How can a protein grip a surface where oily side chains lie among charged ones? That is the problem posed by this site on a DUF1488 family protein from Caballeronia. Its helices, strand and loops mix leucines, phenylalanines and prolines with arginines, glutamates and a lysine, and covering nonpolar surface risks cutting nearby charges off from water.

The target sequence is: MRLATYRLLTPASFDFSYATSPTLPIKVPVPEPQISADKSNLTFILPRRGEPVTCIVSRAALEAYFWLAPNADDARTLTVFRNGFGRILAVAERKLLAHPSTHLELSAPDFAKS

The binder is a nanobody, and its starting sequence is: QVQLQESGGGLVQAGGSLRLSCAASGNIFLIISMGWYRQAPGKERELVASISIQGRTNYADSVKGRFTISRDNAKNTVYLQMNSLKPEDTAVYYCAAGIRLDGDSLLYSVEDVDYWGQGTQVTVSS

Backbone model:
Amino acid sequence: MRLATYRLLTPASFDFSYATSPTLPIKVPVPEPQISADKSNLTFILPRRGEPVTCIVSRAALEAYFWLAPNADDARTLTVFRNGFGRILAVAERKLLAHPSTHLELSAPDFAKS
Amino acid sequence: QVQLQESGGGLVQAGGSLRLSCAASGNIFLIISMGWYRQAPGKERELVASISIQGRTNYADSVKGRFTISRDNAKNTVYLQMNSLKPEDTAVYYCAAGIRLDGDSLLYSVEDVDYWGQGTQVTVSS
């Protein structure tokens, strides 16, 4: 779902009424990424206006495409994720555009070139 | 908590150039979009330019061809190159960041912005 009426290229001419403040800024803390107890996954949240998207990226994908050593600890895994986040997000965005969802799993095939 | 720090504002003669910078710090993991807004005295804050993490851009019609937004994802820094400046470009310029994944990952209205900088003054004399 998407609020298409807010995505027109007329930001300066948007007629926003201040008689009431119908929308307060949302000050939701952004959760840190979490590594699963068995180390097989990293979970992160992508906030959206509707429901946030819970994303899971497999350790196998990080090992195959992001240079994560198989025996890397949590700190190294988070570093690899942070350094690769732009690429991970690009894949996530493409999948969400094709198949909107509130849950998204990113596995090694999602990062392979076609 | 994300913090945005602008630099590069100042006084410039019409026809001149300025380059604004904005560095993000804090919990920067999930910054998706960055951009620049401006607010002249007595006017609403308006989009100038935005850029997605993949490098897609959006510009206000009034600045197209004169301003260029760019982004260094490794430094979490966004830049605004402002050329051919006019007195009507005089405003406080605010760095903006979005953490929400909606649509094309760009900023349009002020409601798209999750974090604001403190602003930097740009004054263009005639």
């Amino acid at each position: 779902m998407r609020l298409a009426t807010y995505r027109l290229l007329t930001p300066a001419s948007f007629d926003f009424s201040y008689a009431t403040s119908p929308t307060l800024p949302i000050k939701v803390p952004v959760p840190e990424p979490q590594i699963s107890a068995d180390k097989s996954n990293l979970t992160f949240i992508l906030p959206r206006r509707g429901e946030p998207v819970t994303c899971i990226v497999s350790r196998a994908a990080l090992e195959a495409y992001f240079w994560l050593a198989p025996n890397a600890d949590d700190a190294r895994t988070l570093t690899v994720f942070r350094n690769g986040f732009g690429r991970i997000l690009a894949v996530a965005e493409r999948k969400l555009l094709a198949h909107p969802s509130t849950h998204l799993e990113l596995s090694a095939p999602d990062f392979a070139k076609s | 908590q994300v913090q945005l720090q602008e630099s590069g504002g100042g006084l410039v003669q019409a026809g001149g150039s300025l380059r604004l910078s904005c560095a993000a710090s804090g919990n920067i993991f999930l910054i998706i979009s960055m951009g620049w807004y401006r607010q002249a005295p007595g006017k609403e804050r308006e989009l100038v330019a935005s850029i997605s993490i993949q490098g897609r851009t959006n510009y206000a019609d009034s600045v197209k061809g004169r301003f260029t937004i760019s982004r260094d994802n490794a430094k979490n820094t966004v830049y605004l190159q402002m050329n051919s400046l006019k007195p009507e470009d005089t405003a406080v310029y605010y760095c903006a960041a979005g953490i929400r994944l909606d649509g094309d990952s760009l900023l349009y209205s002020v409601e798209d912005v999750d974090y604001w900088g403190q602003g930097t003054q740009v004054t263009v004399s005639s």

All structures and binding outcomes described here are computed rather than measured. Residues are numbered sequentially along each chain, without an antibody numbering scheme, and CDR1, CDR2 and CDR3 are the nanobody's binding loops. Each trial makes substitutions in the best binder so far, called the reference, and is compared with it.

Q: In the starting binder, I53 of CDR2 rests against target G86 and L89, and E111 of CDR3 against target F16. What does I53→M + E111→Y do?

A: The pair is predicted to be harmless but brings no gain, so the starting design remains the reference. The variant cannot be placed reliably on the target, which leaves the result unexplained.

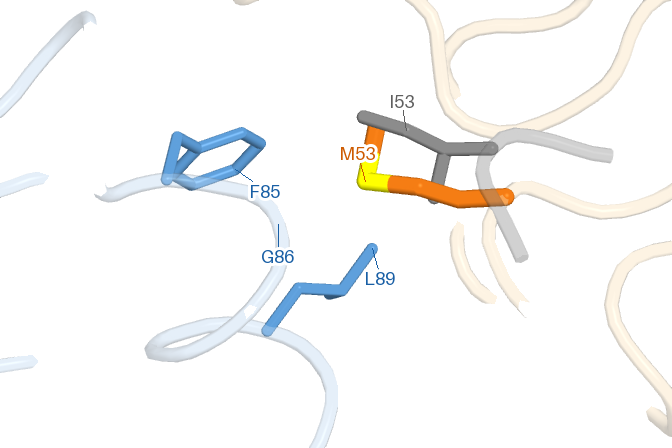
I53→M beside target F85, G86 and L89, with the old side chain gray, the new one orange and target residues blue. Here and below, any dashes link polar atoms that lie close in one sampled model; the text counts only contacts that most of the models share.

Q: Binder I28, in CDR1, only grazes target R82, while binder E111 lies against target F16. How does I28→Y + E111→I fare?

A: It is predicted to impair binding and is dropped. No dependable model of the complex emerges, and the effect of a larger ring at 28 cannot be separated from that of losing the charge at 111.

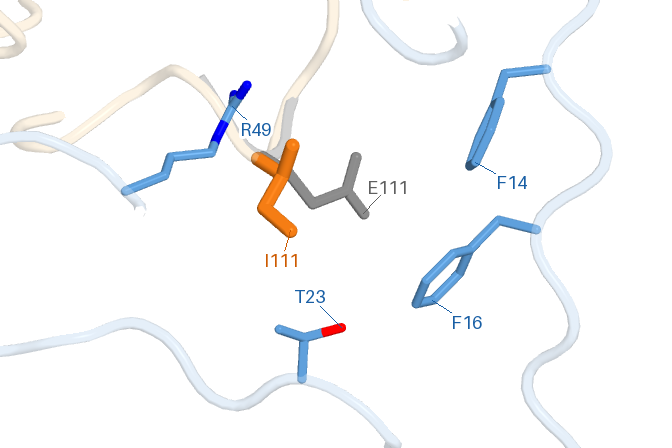
E111→I, with the variant laid onto the earlier design's pose, near target F14, F16, T23 and R49.

Q: The ring of binder F29, in CDR1, sits among target P33, F81 and R82. What happens with F29→E?

A: This substitution is predicted to be harmful, and F29 stays. Where the glutamate would sit is uncertain. Although it could in principle pair with target R82, it probably makes a poor replacement for a ring against proline and phenylalanine.

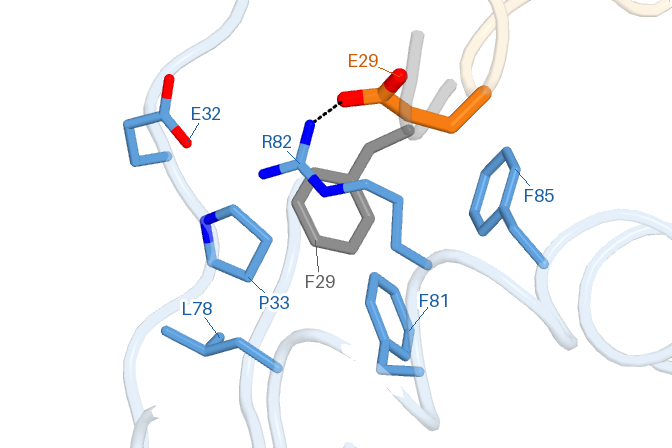
F29→E with target P33, L78, F81 and R82 among the surrounding residues.

Q: Binder F29 contacts target P33, F81 and R82, and binder I53 contacts target G86 and L89. What comes of F29→Y + I53→V?

A: The pair is predicted to improve binding, and this variant becomes the reference. The binder shifts, and Y29 hydrogen-bonds to the backbone of target P31 while staying against P33 and R82. Binder V53 reaches only target G86. Keeping a ring while adding a hydrogen bond is a plausible advantage, but the trial isolates neither substitution.

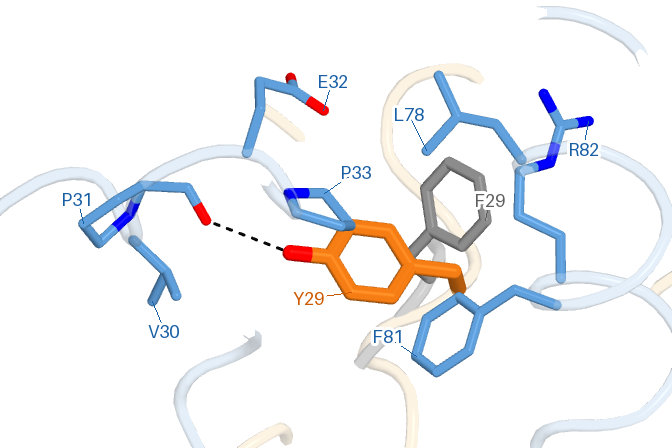
F29→Y near target P31, P33, F81 and R82.

Q: In CDR3, binder D102 lies against target R49 and hydrogen-bonds to its backbone, while binder D114 brushes target I26. What is the effect of D102→W + D114→A?

A: It is predicted to be very harmful, so both aspartates stay. The variant has no trustworthy placement. A bulky tryptophan may disrupt the polar contact at target R49, and removing negative charge may weaken attraction to this arginine-bearing loop.

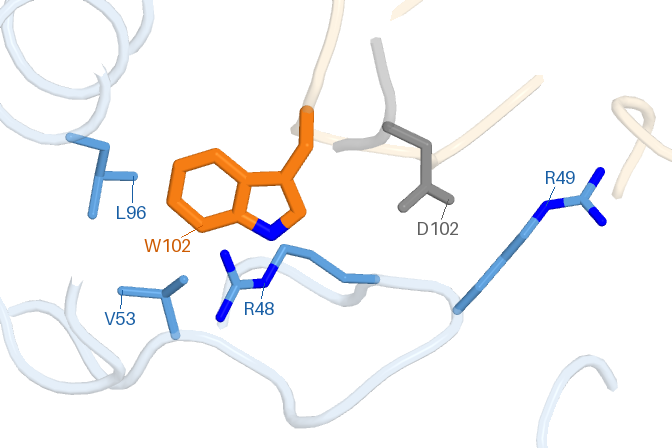
D102→W, with the variant laid onto the earlier design's pose, beside target R48, R49, V53 and L96.

Q: Binder V53 touches target G86. In CDR3, binder L101 meets target L46 and E93 and forms a backbone-to-backbone hydrogen bond with target P47. What about V53→I + L101→M?

A: The change is predicted to be harmless, with no advantage, and the reference stands. In a shifted pose, binder I53 still touches target G86. M101 keeps the leucine's contacts and also reaches target R48 and L96. Another flexible nonpolar side chain apparently fits here, though extra contacts need not mean a better design.

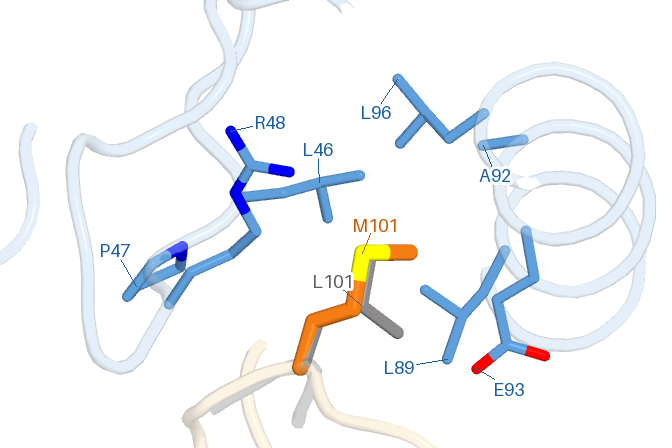
L101→M among target L46, P47, R48, E93 and L96.

Q: Binder V113, in CDR3, has no consistent contact with the target. Does V113→A matter?

A: On this reference it is predicted to leave binding about the same, and it is not kept. A113 makes no lasting contact either, although the binder moves and its E111 gains a backbone hydrogen bond to target R49. The valine side chain seems to contribute little here.

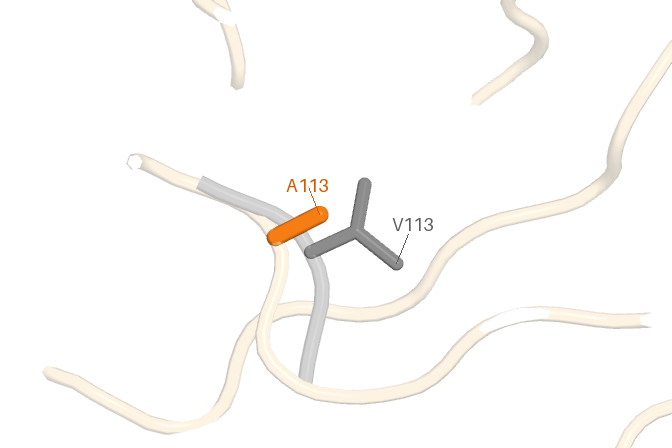
V113→A, with no target residue close enough to be drawn.

Q: Binder R100, in CDR3, lies against target P47 and R48, near the like charge of R49. Binder L101 meets target L46 and E93 and bonds to the P47 backbone. How does R100→D + L101→F turn out?

A: Together they are predicted to impair binding, and the pair is set aside. An aspartate might be expected to suit the target's arginines, but with no reliable structure, neither the cause nor the responsible substitution can be identified.

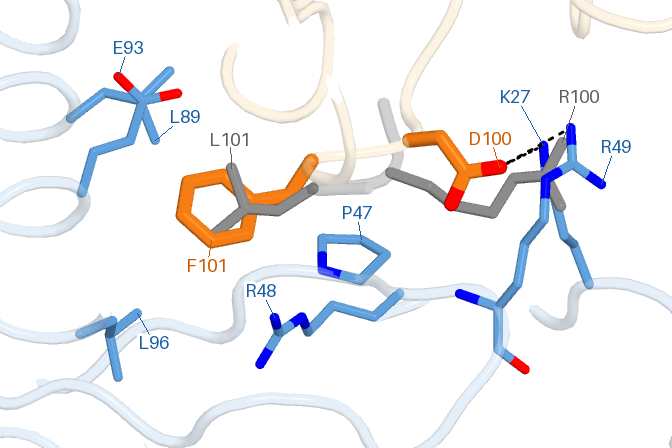
R100→D + L101→F near target P47, R48, R49, L89, E93 and L96.

Q: Binder S52, in CDR2, makes no regular target contact, and binder L101 still meets target L46, P47 and E93. What follows from S52→R + L101→F?

A: This combination is predicted to be helpful and becomes the reference. R52 forms a salt bridge with target E93. F101 keeps the backbone bond and nestles among target L46, P47, R48, V53, L89, E93 and L96. As the pose adjusts, binder Q54 meets target G86 and L89, and binder S105 loses its hydrogen bond to target E93. The ring plausibly fills a largely nonpolar hollow while the arginine satisfies the charge at its edge. F101 also appears in the previous trial, so the accompanying substitution evidently matters.

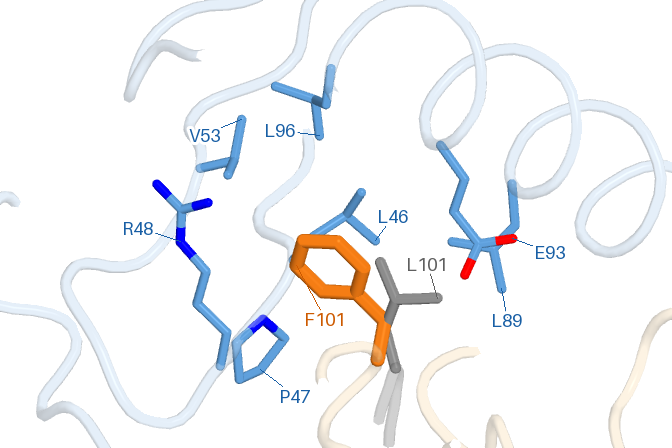
L101→F among target L46, P47, R48, V53, L89, E93 and L96.

Q: In the current reference, binder V113 makes glancing contact with target K27. What does V113→A do here?

A: It is predicted to improve binding greatly and is carried forward. A113 makes a backbone hydrogen bond to target K27, and the binder resettles. Its I28 now leans on target R82, to which binder Y29 and I31 gain backbone hydrogen bonds. Binder Q54 loses target L89 and E93, and binder R100 leaves target P47. The smaller side chain may permit a closer fit that is available only with R52 and F101 present, which would explain its earlier neutrality.

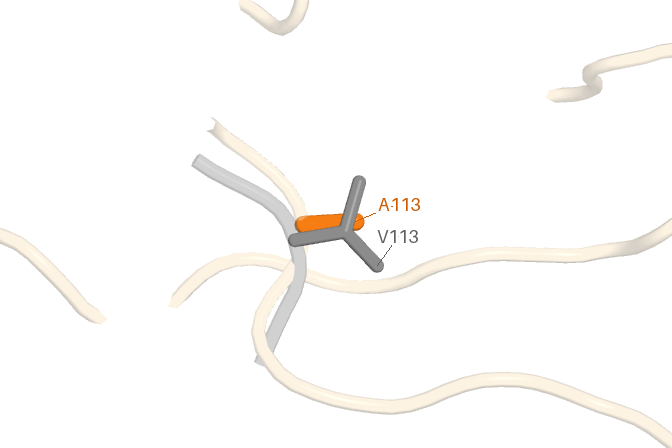
V113→A, with the old binder laid onto the new pose and no target residue near enough to be drawn.

Q: Binder V53 sits against target G86, while binder D112, in CDR3, now has no persistent partner on the target. What is the result of V53→A + D112→S?

A: The pair is predicted to be strongly harmful and is discarded. A53 only skims target G86 and L89, and S112 scarcely reaches target R49. CDR1 loses contacts with target E32, L78 and R82, and binder R100 moves near the like-charged target R49. Alanine may be too short to cover the helix at a glycine, though the lost negative charge could also matter.

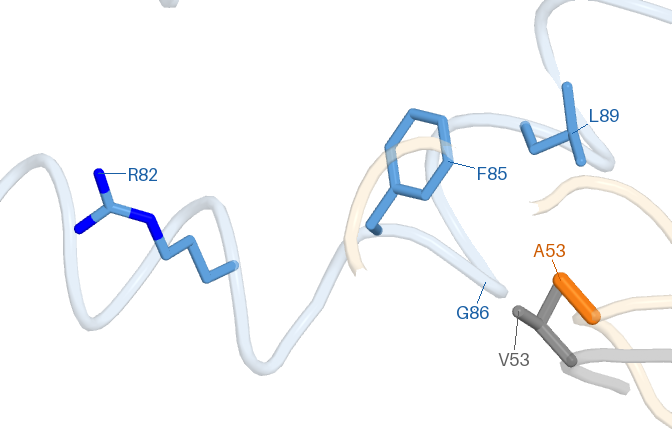
V53→A facing target R82, F85, G86 and L89.

Q: Binder L30, in CDR1, is tucked among target P33, F44, F81 and F85. Binder S105, in CDR3, has no stable target contact. How does L30→G + S105→T compare?

A: It is predicted to impair binding severely, so the reference is unchanged. G30 hardly reaches target V30 and F85, and T105 finds no steady partner. In the altered pose, binder Y29 loses target L78 and its backbone bond to R82. Emptying an aromatic pocket and loosening CDR1 is the likelier cause, although the glycine is not tested alone.

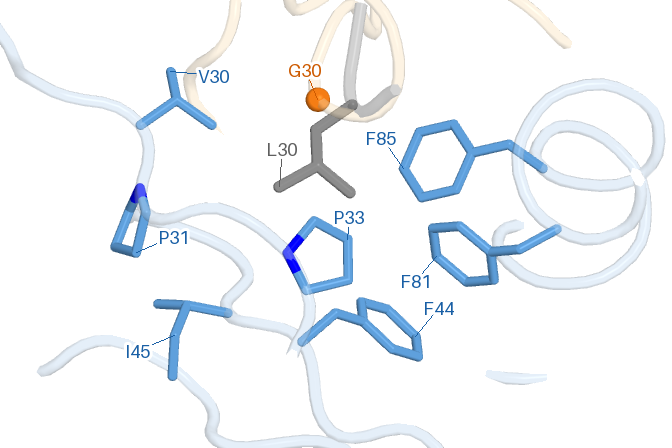
L30→G near target V30, P33, F44, F81 and F85.

Q: Binder Y29 lies against target E32, P33 and L78, with a backbone hydrogen bond to R82. Binder D102 contacts target R48 and R49, bonding to the latter's backbone. What does Y29→R + D102→T bring?

A: These substitutions are predicted to be highly harmful and are not adopted. No convincing bound arrangement is found. They remove a ring and make the binder more positive near target arginines, and either change could be costly.

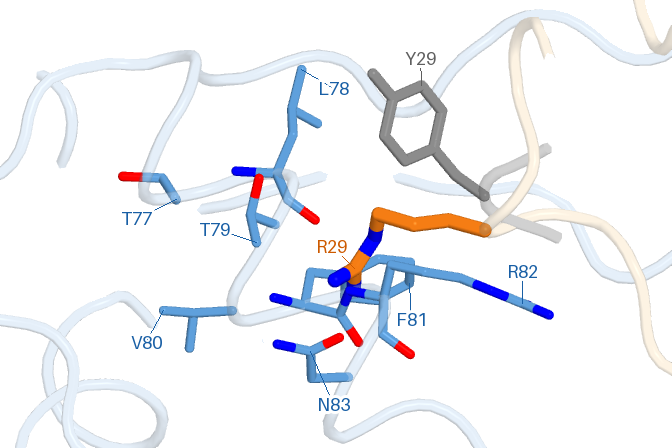
Y29→R, with the variant laid onto the earlier design's pose, near target L78, F81 and R82.

Q: Binder I28 rests on target R82 and makes a backbone hydrogen bond to it. What happens with I28→W?

A: This substitution alone is predicted to impair binding greatly, and I28 stays. W28 still touches target R82 but lacks the hydrogen bond. Binder Y29 loses its own backbone bond to that arginine and its contact with target L78, while binder L30 leaves target P33. The large ring probably pushes CDR1 out of position.

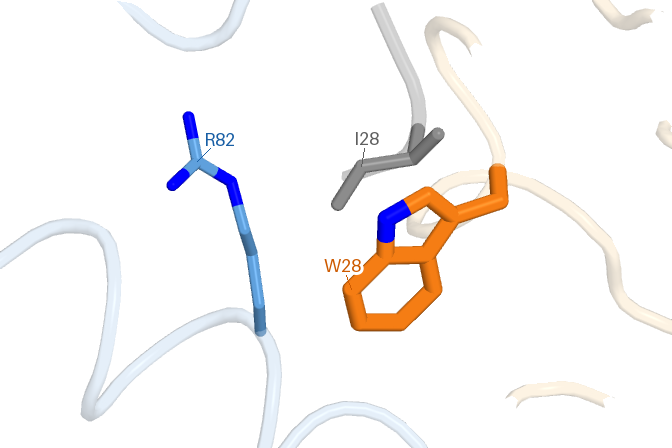
I28→W beside target R82.

Q: Binder R100 sits near the like charge of target K27, which binder E111 just brushes. How does R100→I + E111→V fare?

A: The pair is predicted to be very harmful, and the reference holds. I100 lies against target P47 and R48, and V111 makes a backbone hydrogen bond to target R7. However, binder Y29 and I31 lose their backbone bonds to target R82, and binder L30 loses target P33. The disturbance in CDR1 appears to outweigh any relief from charge repulsion.

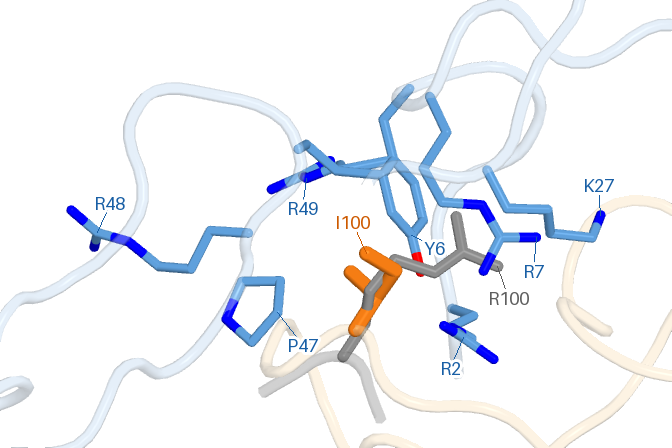
R100→I with target R7, K27, P47, R48 and R49 among the residues shown.

Q: Binder F101 contacts target L46, L89, E93 and L96 and bonds to the P47 backbone. Binder L106, in CDR3, has no sustained target contact. What is the effect of F101→H + L106→D?

A: It is predicted to impair binding sharply and is not kept. The variant's position on the target is unresolved. A more polar ring may suit the leucine-lined hollow poorly, but the aspartate could also disturb the shape of CDR3.

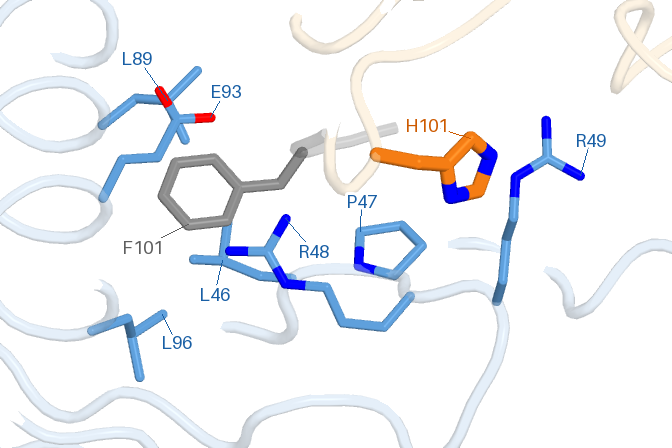
F101→H among target L46, P47, L89, E93 and L96.

The best design overall carries F29→Y + S52→R + I53→V + L101→F + V113→A. It is predicted to bind far better than the starting nanobody, and its interface is modelled with confidence.

Its sequence is: QVQLQESGGGLVQAGGSLRLSCAASGNIYLIISMGWYRQAPGKERELVASIRVQGRTNYADSVKGRFTISRDNAKNTVYLQMNSLKPEDTAVYYCAAGIRFDGDSLLYSVEDADYWGQGTQVTVSS

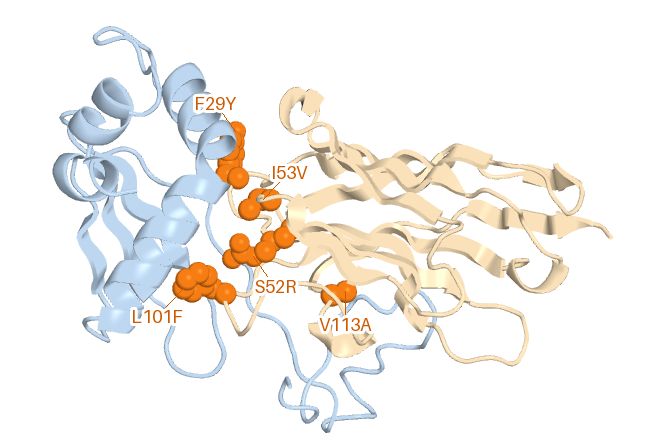
The whole final complex, with the target pale blue, the binder pale orange and the side chains that differ from the start as orange spheres.

What, then, does this target want from a binder? The predictions favor nonpolar anchors bordered by polar contacts. In CDR1, that means an aromatic ring at 29 against target P33 and L78, and a leucine at 30 among target F44, F81 and F85. They also favor a loop shape that lets the backbone of binder residues 28, 29 and 31 hydrogen-bond to target R82. In CDR2, an arginine at 52 pairs with target E93, and a medium-sized nonpolar side chain at 53 covers target G86. In CDR3, the preference is for a large nonpolar residue at 101 among target L46, L89 and L96, with its backbone bonded to target P47, and an aspartate at 102 beside target R49. With these in place, a small alanine is favored at 113, where its backbone and the neighboring binder D114 engage target K27.

The predictions disfavor tryptophan at binder position 28 and glutamate at 29. With less certainty, because the substitutions come in pairs, they also argue against arginine at 29, very small residues at 30 or 53, a polar ring at 101, and replacing R100 or D102. Above all, they discourage gaining a local contact at the cost of unseating CDR1.